The starting design is a 63-residue minibinder that rests two helices against a eukaryotic deoxyuridine 5'-triphosphate nucleotidohydrolase, the enzyme that converts dUTP to dUMP.

Target sequence: MSCEFAEPNQNKILKLEQEQPVLRFAKLSDNAHTPTKGSKLAAGYDLKSAYDYIVEPHGKTLVLTDLQIALPSGCYGRIAPRSGLAAKNFIDVGAGVIDEDYRGNVGVLLFNFGKDEFKVSKGDRIAQLILERIFLPDLVECKSLDETDRGSNGFGSSGSQ

Starting design: GLPPITEAQFEEILEKLRKYLLAIMAQKDGKAGYSDEEYAYIQREDARYKRLFVRYQIQKENQ

Structure prediction before any mutation:
Amino acid sequence: MSCEFAEPNQNKILKLEQEQPVLRFAKLSDNAHTPTKGSKLAAGYDLKSAYDYIVEPHGKTLVLTDLQIALPSGCYGRIAPRSGLAAKNFIDVGAGVIDEDYRGNVGVLLFNFGKDEFKVSKGDRIAQLILERIFLPDLVECKSLDETDRGSNGFGSSGSQ
Amino acid sequence: GLPPITEAQFEEILEKLRKYLLAIMAQKDGKAGYSDEEYAYIQREDARYKRLFVRYQIQKENQ
């Protein structure tokens, strides 16, 4: 028996470097679930709970996915509510921005604005992860800035009151 | 500092948060017709009421 695997630093690595951006992920435990899309054109990936939780009415709970992610260059990750949970159960998410270089366990902070207990079972879809392109410029401090037509209130700097 | 949030006030906070959650989701789904200014107001109020919600949670933990 021979277990032959292609060397990762040859064809595999070159292929990844030449291909379109990918969302890489790793499972931090056997409790993690692969993110999925509900359809080909869905805005984000469904994130699934690694464990069971109860979100008390009017309470909040951090739900772990046990996923580690590597966002493609020039993107951040946004955790957004699932519309069904929002509409039916009044489940919202804490505004979660995942920076490109974040490698911790992806957690979803759930708020329960409803009057009933909300039960989360392992594998339940609890939020979505949306990738958005951004510019990541260097920060440069200046003593002053040039004027623009927009100014401080959208109409030239000299007209700002 | 700030006066404690009463239970009656917290119920009002929750009603606002439920309303804003639905409004924001409706706008994102293309089912609402808020202007940019109206939507920005809704988002600011949602953030403000979320801060009040968290303040109440901290208050309850300290009782």
């Amino acid at each position: 028996m021979s277990c032959e695997f292609a060397e990762p630093n040859q064809n595999k690595i070159l292929k990844l470097e030449q291909e379109q951006p990918v969302l890489r992920f790793a499972k931090l435990s056997d409790n993690a679930h692969t993110p999925t899309k509900g359809s080909k054109l869905a805005a984000g990936y469904d994130l699934k709970s690694a464990y069971d939780y109860i979100v008390e009415p009017h309470g909040k709970t951090l739900v772990l996915t046990d996923l580690q992610i590597a966002l493609p260059s020039g993107c951040y990750g946004r955790i957004a509510p699932r519309s069904g949970l929002a509409a039916k159960n009044f489940i919202d998410v804490g505004a979660g921005v995942i920076d490109e270089d974040y490698r911790g366990n992806v957690g979803v902070l759930l708020f329960n604005f409803g009057k009933d207990e909300f039960k989360v079972s392992k594998g339940d879809r609890i939020a979505q992860l949306i990738l958005e392109r951004i510019f990541l410029p260097d920060l440069v401090e200046c003593k002053s800035l040039d004027e623009t037509d927009r100014g401080s209130n959208g109409f030239g700097s000299s007209g700002s009151q | 500092g700030l006066p404690p949030i009463t239970e009656a006030q917290f119920e009002e906070i929750l009603e606002k948060l439920r309303k804003y959650l639905l409004a924001i989701m409706a706008q994102k789904d293309g089912k609402a017709g808020y202007s940019d200014e109206e939507y920005a107001y809704i988002q600011r109020e949602d953030a403000r009421y979320k801060r009040l919600f968290v303040r109440y949670q901290i208050q309850k933990e300290n009782q």

On the binder's first helix, Phe10, Leu14, Leu17 and Arg18 cover a patch formed by the target's His58, Phe90 and Phe113. The binder's Leu21, Leu22 and Met25 continue across the target's Phe90, Ala86, Ser83 and Pro81, and its Lys28 lies near the target's Arg78. On the second helix, Asp46 and Lys50 face the target's Asp92, while Phe53 and Gln57 sit beside the target's His58.

All structures and outcomes described here are computational predictions, evaluated at the binding interface rather than measured. Each round mutates the working design, meaning the best binder so far, and is compared with it.

## Round 1: position 25

What does p.Met25Leu, in the first helix, do to the starting design?

Result: The variant comes out about level in the prediction. Met25 lies against the target's Pro81 and Ser83. Leucine keeps Ser83 but trades Pro81 for the target's Ala86, so one hydrophobic contact appears to compensate for another. The working design keeps methionine.

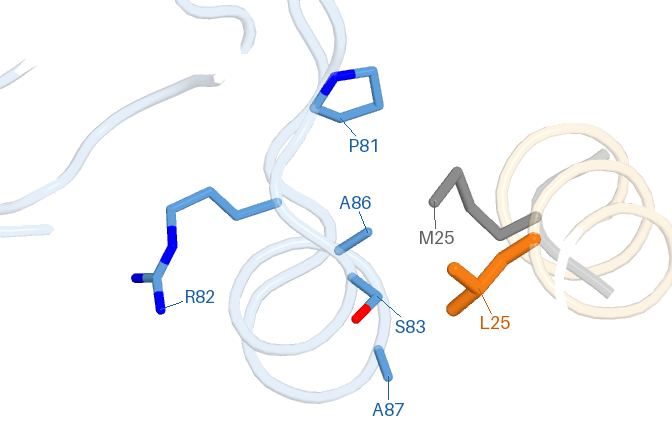
The p.Met25Leu site near the target's Pro81, Ser83 and Ala86, with the old side chain gray, the new one orange and target residues blue. These views use one predicted model apiece and draw its polar contacts as dashes; some don't hold up in repeat predictions, and the text doesn't count them.

## Round 2: positions 18 and 28

How do p.Arg18Asp and p.Lys28Tyr fare together in the first helix?

Result: The pair underperforms badly in silico. Arg18 had lain against the target's Phe90 and Phe113 and hydrogen-bonded to the Phe113 backbone, while Lys28 sat near the target's similarly charged Arg78. The variant cannot be placed reliably, so its contacts are unknown. Aspartate lacks arginine's reach and hydrogen-bond donors, a plausible cost, but either mutation could be responsible.

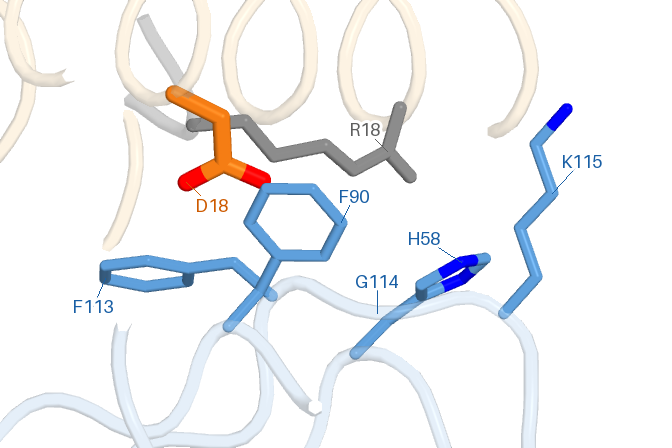
The p.Arg18Asp variant laid onto the earlier design's pose, near the target's Phe90 and Phe113.

## Round 3: position 21

What happens when p.Leu21Tyr puts an aromatic ring in the first helix?

Result: It comes out behind in the prediction. Leucine touches the target's Ala86, Phe90 and Asp92. Tyrosine keeps only Phe90 and reaches the target's Ala87, hydrogen-bonding to its backbone. Elsewhere, the binder's Met25 loses the target's Ser83, although new contacts appear, including a salt bridge from binder Glu61 to target Lys60. These gains apparently cannot make up for leucine's fit.

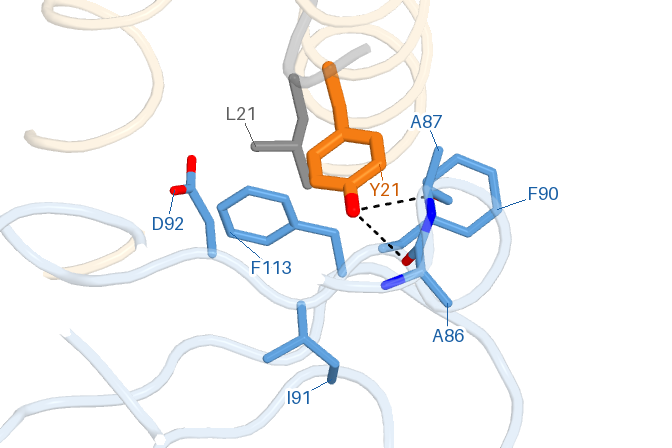
The p.Leu21Tyr site with the target's Ala86, Ala87, Phe90 and Asp92.

## Round 4: positions 21 and 53

What follows from changing both helices, with p.Leu21Phe and p.Phe53Pro?

Result: The variant falls far behind, with no dependable predicted placement. Before the change, Leu21 sat beside the target's Phe90, and Phe53 met the target's His58, Gly59, Phe111 and Phe113. Proline removes that aromatic surface and tends to break helices, while phenylalanine may crowd position 21. The two effects cannot be separated.

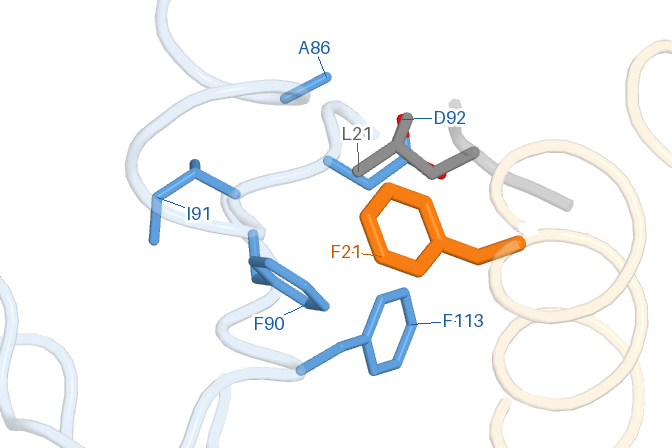
The p.Leu21Phe site beside the target's Ala86, Phe90 and Asp92.

## Round 5: positions 18 and 57

How does the binder respond to p.Arg18Trp with p.Gln57Thr?

Result: It underperforms by a wide margin in silico, and its position on the target becomes uncertain. Both original residues hydrogen-bond to the target's backbone, Arg18 at Phe113 and Gln57 at His58. Rigid tryptophan and short threonine may be unable to reproduce those bonds, though neither is tested alone.

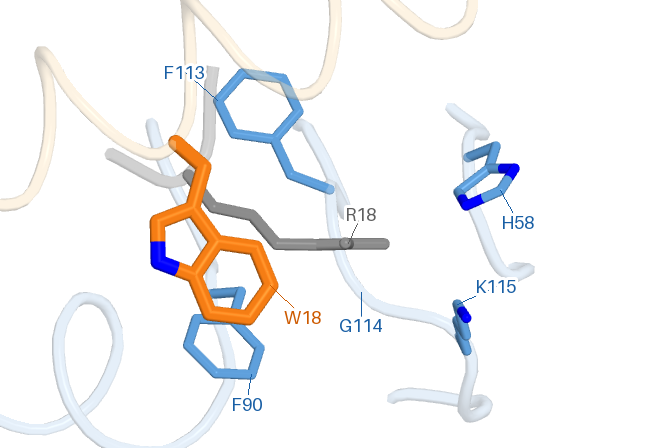
The p.Arg18Trp site near the target's Phe90, Phe113 and Gly114.

## Round 6: position 17

What comes of shortening a first-helix side chain with p.Leu17Ala?

Result: This mutation outperforms the starting design in silico and is carried forward. Like leucine, alanine touches the target's Phe113. The new contacts are on the binder's other helix, where Val54 meets the target's Phe111 and Gln57 meets the target's Lys60. A smaller residue at position 17 may let the whole binder settle more closely.

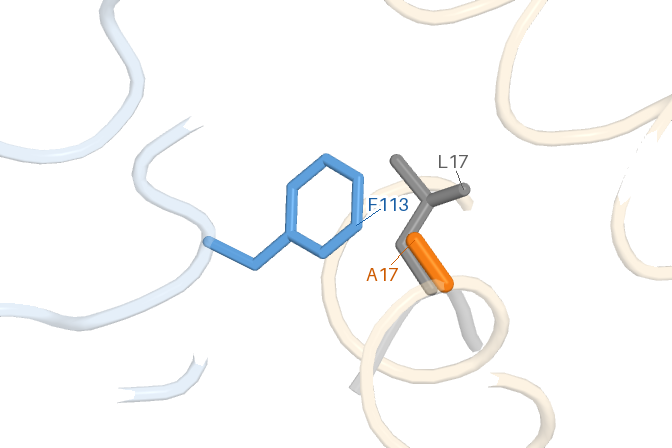
The p.Leu17Ala site facing the target's Phe113.

## Round 7: position 25

With Ala17 in place, how does p.Met25Tyr compare?

Result: Tyrosine comes out behind in the prediction. In the working design, Met25 touches the target's Pro81, Ser83 and Ala86, and tyrosine touches the same residues, so the contacts do not explain the loss. Methionine stays.

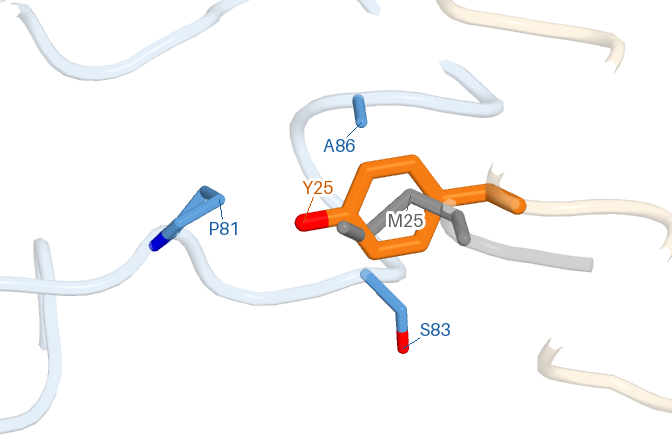
The p.Met25Tyr site with the target's Pro81, Ser83 and Ala86.

## Round 8: position 53

What does p.Phe53Tyr do by adding a hydroxyl in the second helix?

Result: The variant underperforms in silico. The ring still meets the target's His58, Phe111 and Phe113, and tyrosine adds hydrogen bonds to the target's backbone at His58, Gly59 and Asn112. Burying a hydroxyl requires room and strips away its water, which may cost more than these bonds return.

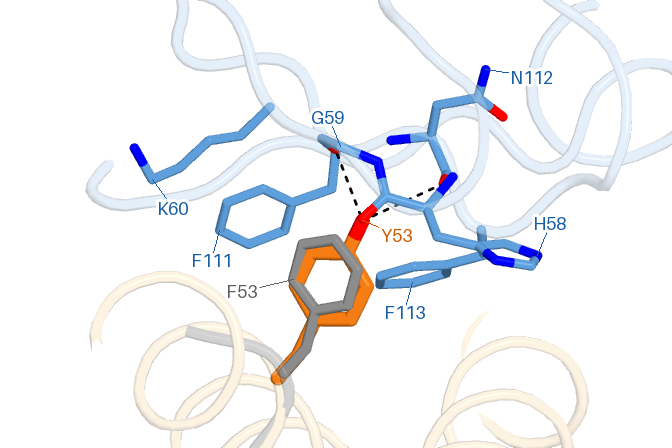
The p.Phe53Tyr site among the target's His58, Gly59, Phe111, Asn112 and Phe113.

## Round 9: position 46

How does p.Asp46His, in the second helix, affect the design?

Result: Histidine comes out ahead in the prediction and joins Ala17 in the working design. Asp46 had placed a negative charge close to the target's Asp92, whereas His46 hydrogen-bonds to that residue. The likely benefit is that a repulsion gives way to a favorable polar contact.

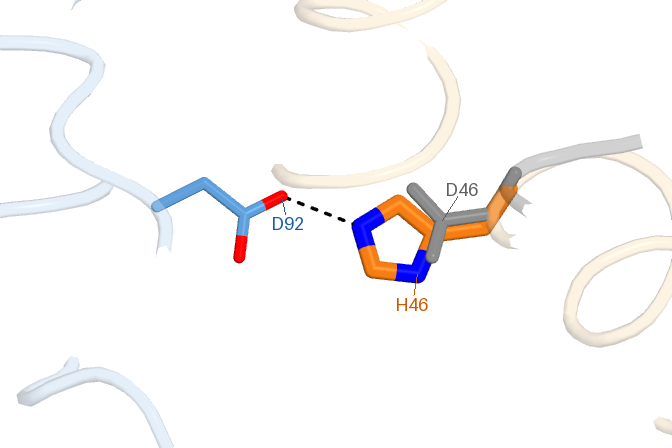
The p.Asp46His site opposite the target's Asp92.

## Round 10: positions 50 and 53

What happens when the second helix takes both p.Lys50Leu and p.Phe53Trp?

Result: In silico, the combination underperforms severely and yields no trustworthy arrangement of the complex. Lys50 had formed a salt bridge with the target's Asp92, hydrogen-bonded to the target's Val93 backbone and touched its Phe111. Leucine can make neither polar interaction, and tryptophan may be too large for Phe53's place beside the target's Gly59. Either change, or both, could account for the loss.

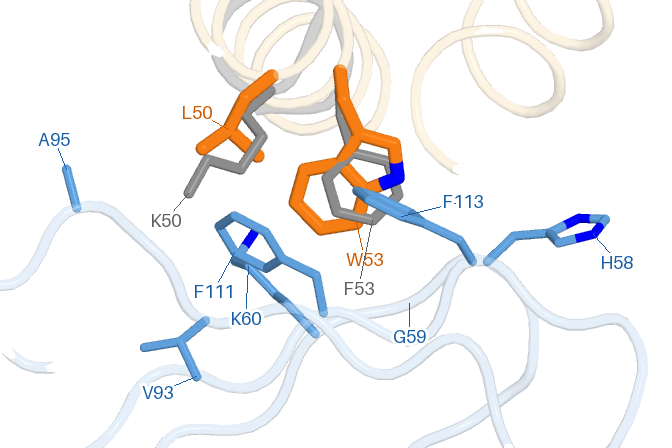
The p.Lys50Leu and p.Phe53Trp sites with the target's His58, Val93, Phe111 and Phe113.

## Round 11: positions 10 and 18

How do two first-helix leucines, p.Phe10Leu and p.Arg18Leu, fare?

Result: The prediction puts them far behind. Position 10 loses its contact with the target's His58. Leu18 still touches the target's Phe90 and Phe113 but lacks arginine's backbone hydrogen bond. The binder also shifts, parting Leu21 from the target's Phe90 and Met25 from the target's Ala86. One or both original residues probably help hold this helix in position.

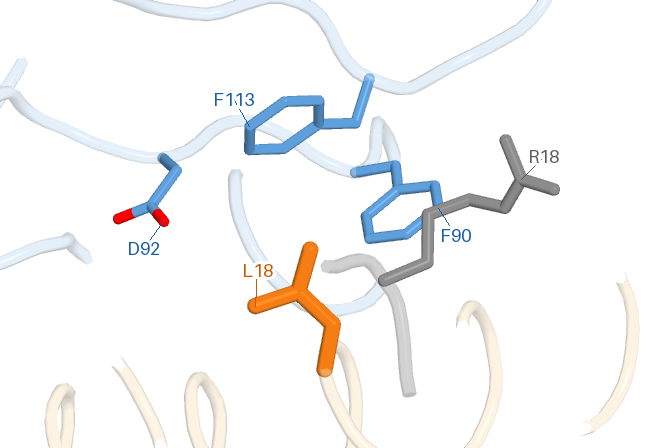
The p.Arg18Leu site near the target's Phe90, Asp92 and Phe113.

## Round 12: position 18

What does p.Arg18Ile do as a single mutation?

Result: It underperforms heavily in silico, leaving the binder without a reliable placement. Replacing Arg18 alone can therefore cause a large loss. Short, branched isoleucine presumably cannot span the target's Phe90 and Phe113 as arginine does, and its side chain cannot hydrogen-bond to the backbone there.

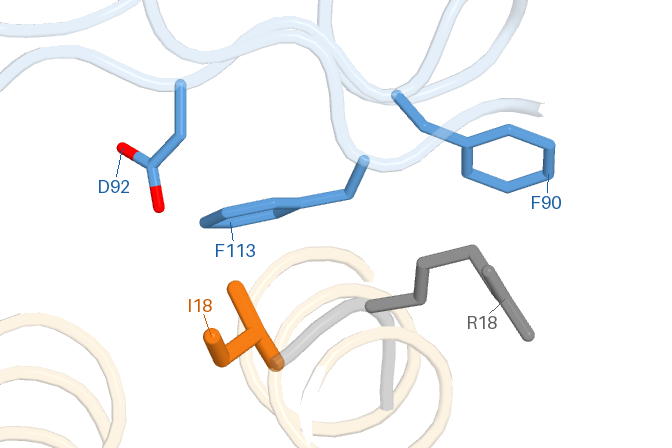
The p.Arg18Ile variant laid onto the earlier design's pose, beside the target's Phe90, Asp92 and Phe113.

## Round 13: position 17

What follows when p.Ala17Glu adds a charge to the first helix?

Result: Glutamate comes out far behind in the prediction. It keeps alanine's contact with the target's Phe113 but brings a negative charge near the target's Asp92. Repulsion probably contributes, and the longer side chain may also undo the benefit of shortening this position.

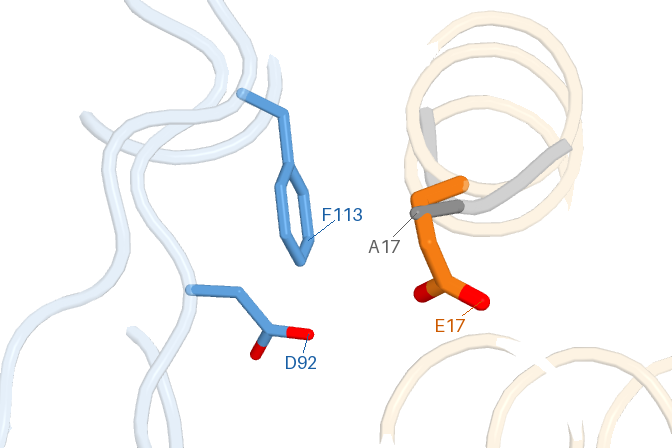
The p.Ala17Glu site with the target's Asp92 and Phe113.

## Round 14: position 46

How does a nonpolar residue serve in the second helix, through p.His46Leu?

Result: The variant greatly underperforms the working design in silico. Histidine's hydrogen bond to the target's Asp92 disappears, and leucine only grazes that residue. Since leucine is uncharged too, histidine's value seems to go beyond removing the original negative charge and to include the bond itself.

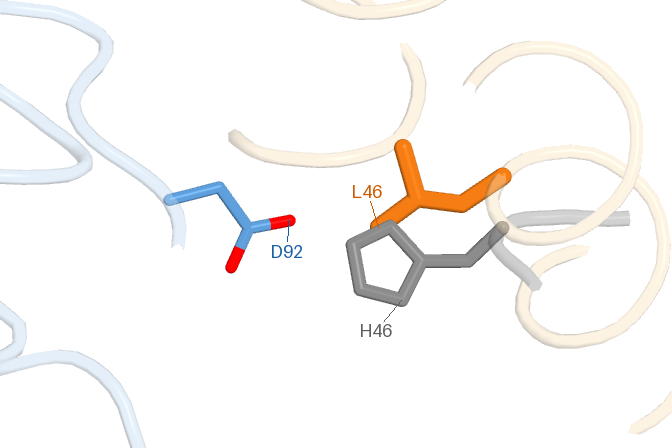
The p.His46Leu site next to the target's Asp92.

## Round 15: positions 28 and 57

What is the effect of p.Lys28Glu with p.Gln57His, one in each helix?

Result: The pair comes out ahead in the prediction, and both enter the working design. Glu28 removes the positive charge near the target's Arg78, although it makes only glancing contact there. His57 preserves glutamine's hydrogen bond to the target's His58 backbone and its contact with the target's Lys60. Relief of repulsion is a plausible explanation, but neither mutation can be credited alone.

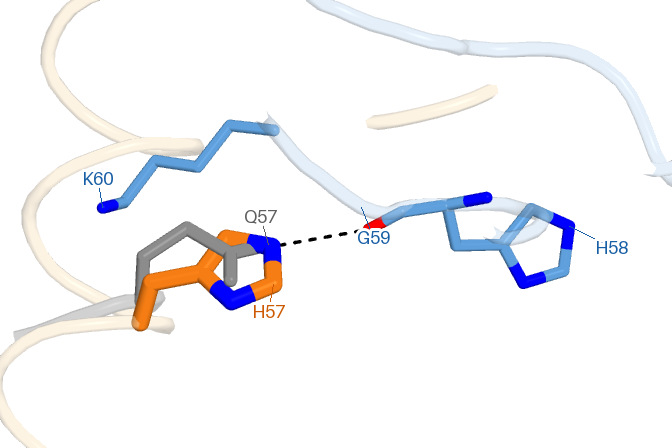
The p.Gln57His site beside the target's His58, Gly59 and Lys60.

## Round 16: position 18

How does the updated working design take the charge reversal p.Arg18Glu?

Result: The variant underperforms in silico. Glutamate stays against the target's Phe90 but loses both the contact with the target's Phe113 and the hydrogen bond to its backbone. The binder's Leu21 now reaches that ring, apparently without making up the difference. Arg18 stays.

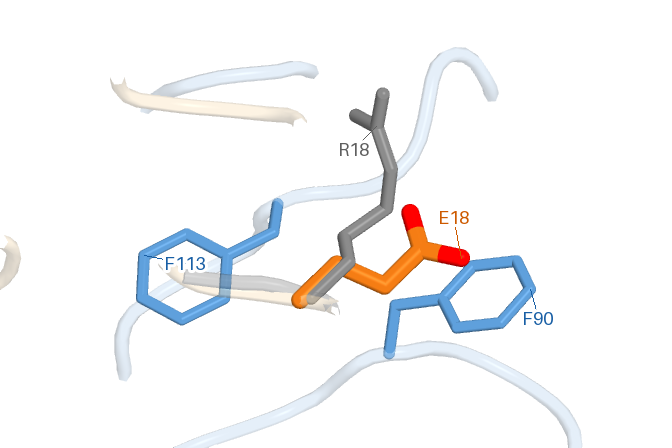
The p.Arg18Glu site with the target's Phe90 and Phe113.

## Round 17: position 53

What happens when p.Phe53Leu exchanges a ring for a branched side chain?

Result: Leucine lands far behind in the prediction, and the complex cannot be modelled with confidence. Phenylalanine had spanned the target's His58, Gly59, Phe111 and Phe113. Leucine is also hydrophobic, so the loss suggests that this aromatic patch calls for the size and flatness of a ring.

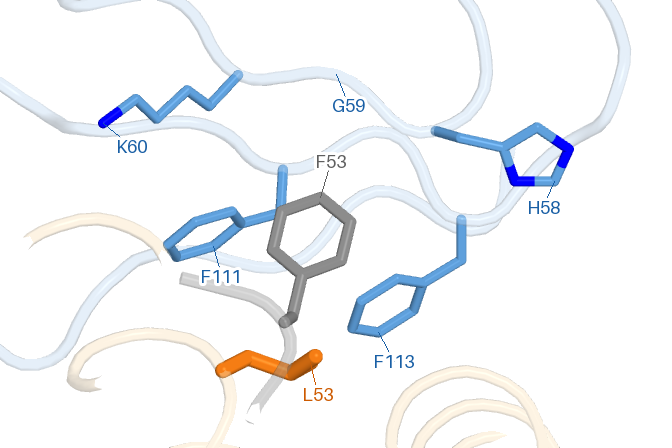
The p.Phe53Leu site among the target's His58, Gly59, Phe111 and Phe113.

## Round 18: position 17

How does an aromatic side chain fare in the first helix with p.Ala17Phe?

Result: It underperforms sharply in silico, with no credible placement from which to read new contacts. Alanine's methyl group already reaches the target's Phe113, so a ring probably has too little room. This fits the other variants here, since leucine and glutamate also trail alanine.

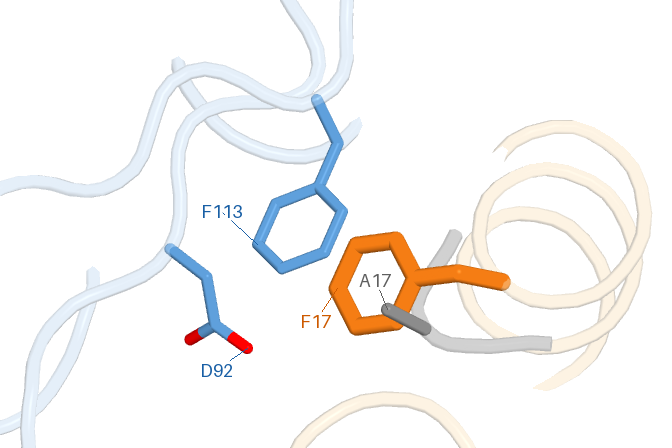
The p.Ala17Phe site near the target's Asp92 and Phe113.

## The final design

The best design overall carries p.Leu17Ala, p.Lys28Glu, p.Asp46His and p.Gln57His. It comes out far ahead of the starting design in the prediction, and its interface is modelled with confidence.

Final design: GLPPITEAQFEEILEKARKYLLAIMAQEDGKAGYSDEEYAYIQREHARYKRLFVRYHIQKENQ

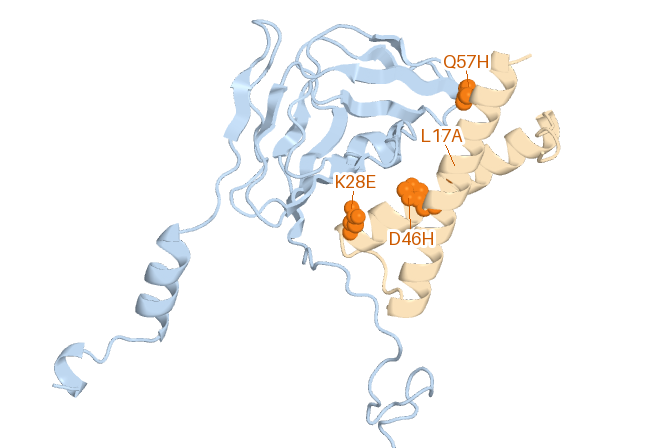
The whole final complex, with the target pale blue, the binder pale orange and the side chains that differ from the start as orange spheres.

## What this target wants from a binder

The predictions favor a binder that covers the target's His58, Phe90, Phe111 and Phe113 with closely fitting side chains. Binder position 53 does best with phenylalanine, ahead of both tyrosine and leucine. Position 18 does best with arginine, which combines contact with two rings and a backbone hydrogen bond, and position 17 with small alanine. The binder's Phe10, Leu14, Leu21, Leu22, Met25 and Val54 complete the nonpolar face, with leucine about as good as methionine at position 25.

Around the target's Asp92, the predictions favor hydrogen-bond donors and complementary charge, supplied by the binder's His46 and Lys50, though Lys50 is never changed alone. The binder's Glu28 and His57 are favored as a pair, facing the target's Arg78 and His58 backbone respectively.

The changes to avoid, by these predictions, are acidic residues near the target's Asp92, leucine at binder position 46, bulk at 17, tyrosine at 21 or 25, and replacement of the binder's Arg18 or Phe53. An extra hydrogen bond does not by itself improve predicted binding, as the tyrosines at positions 21 and 53 show.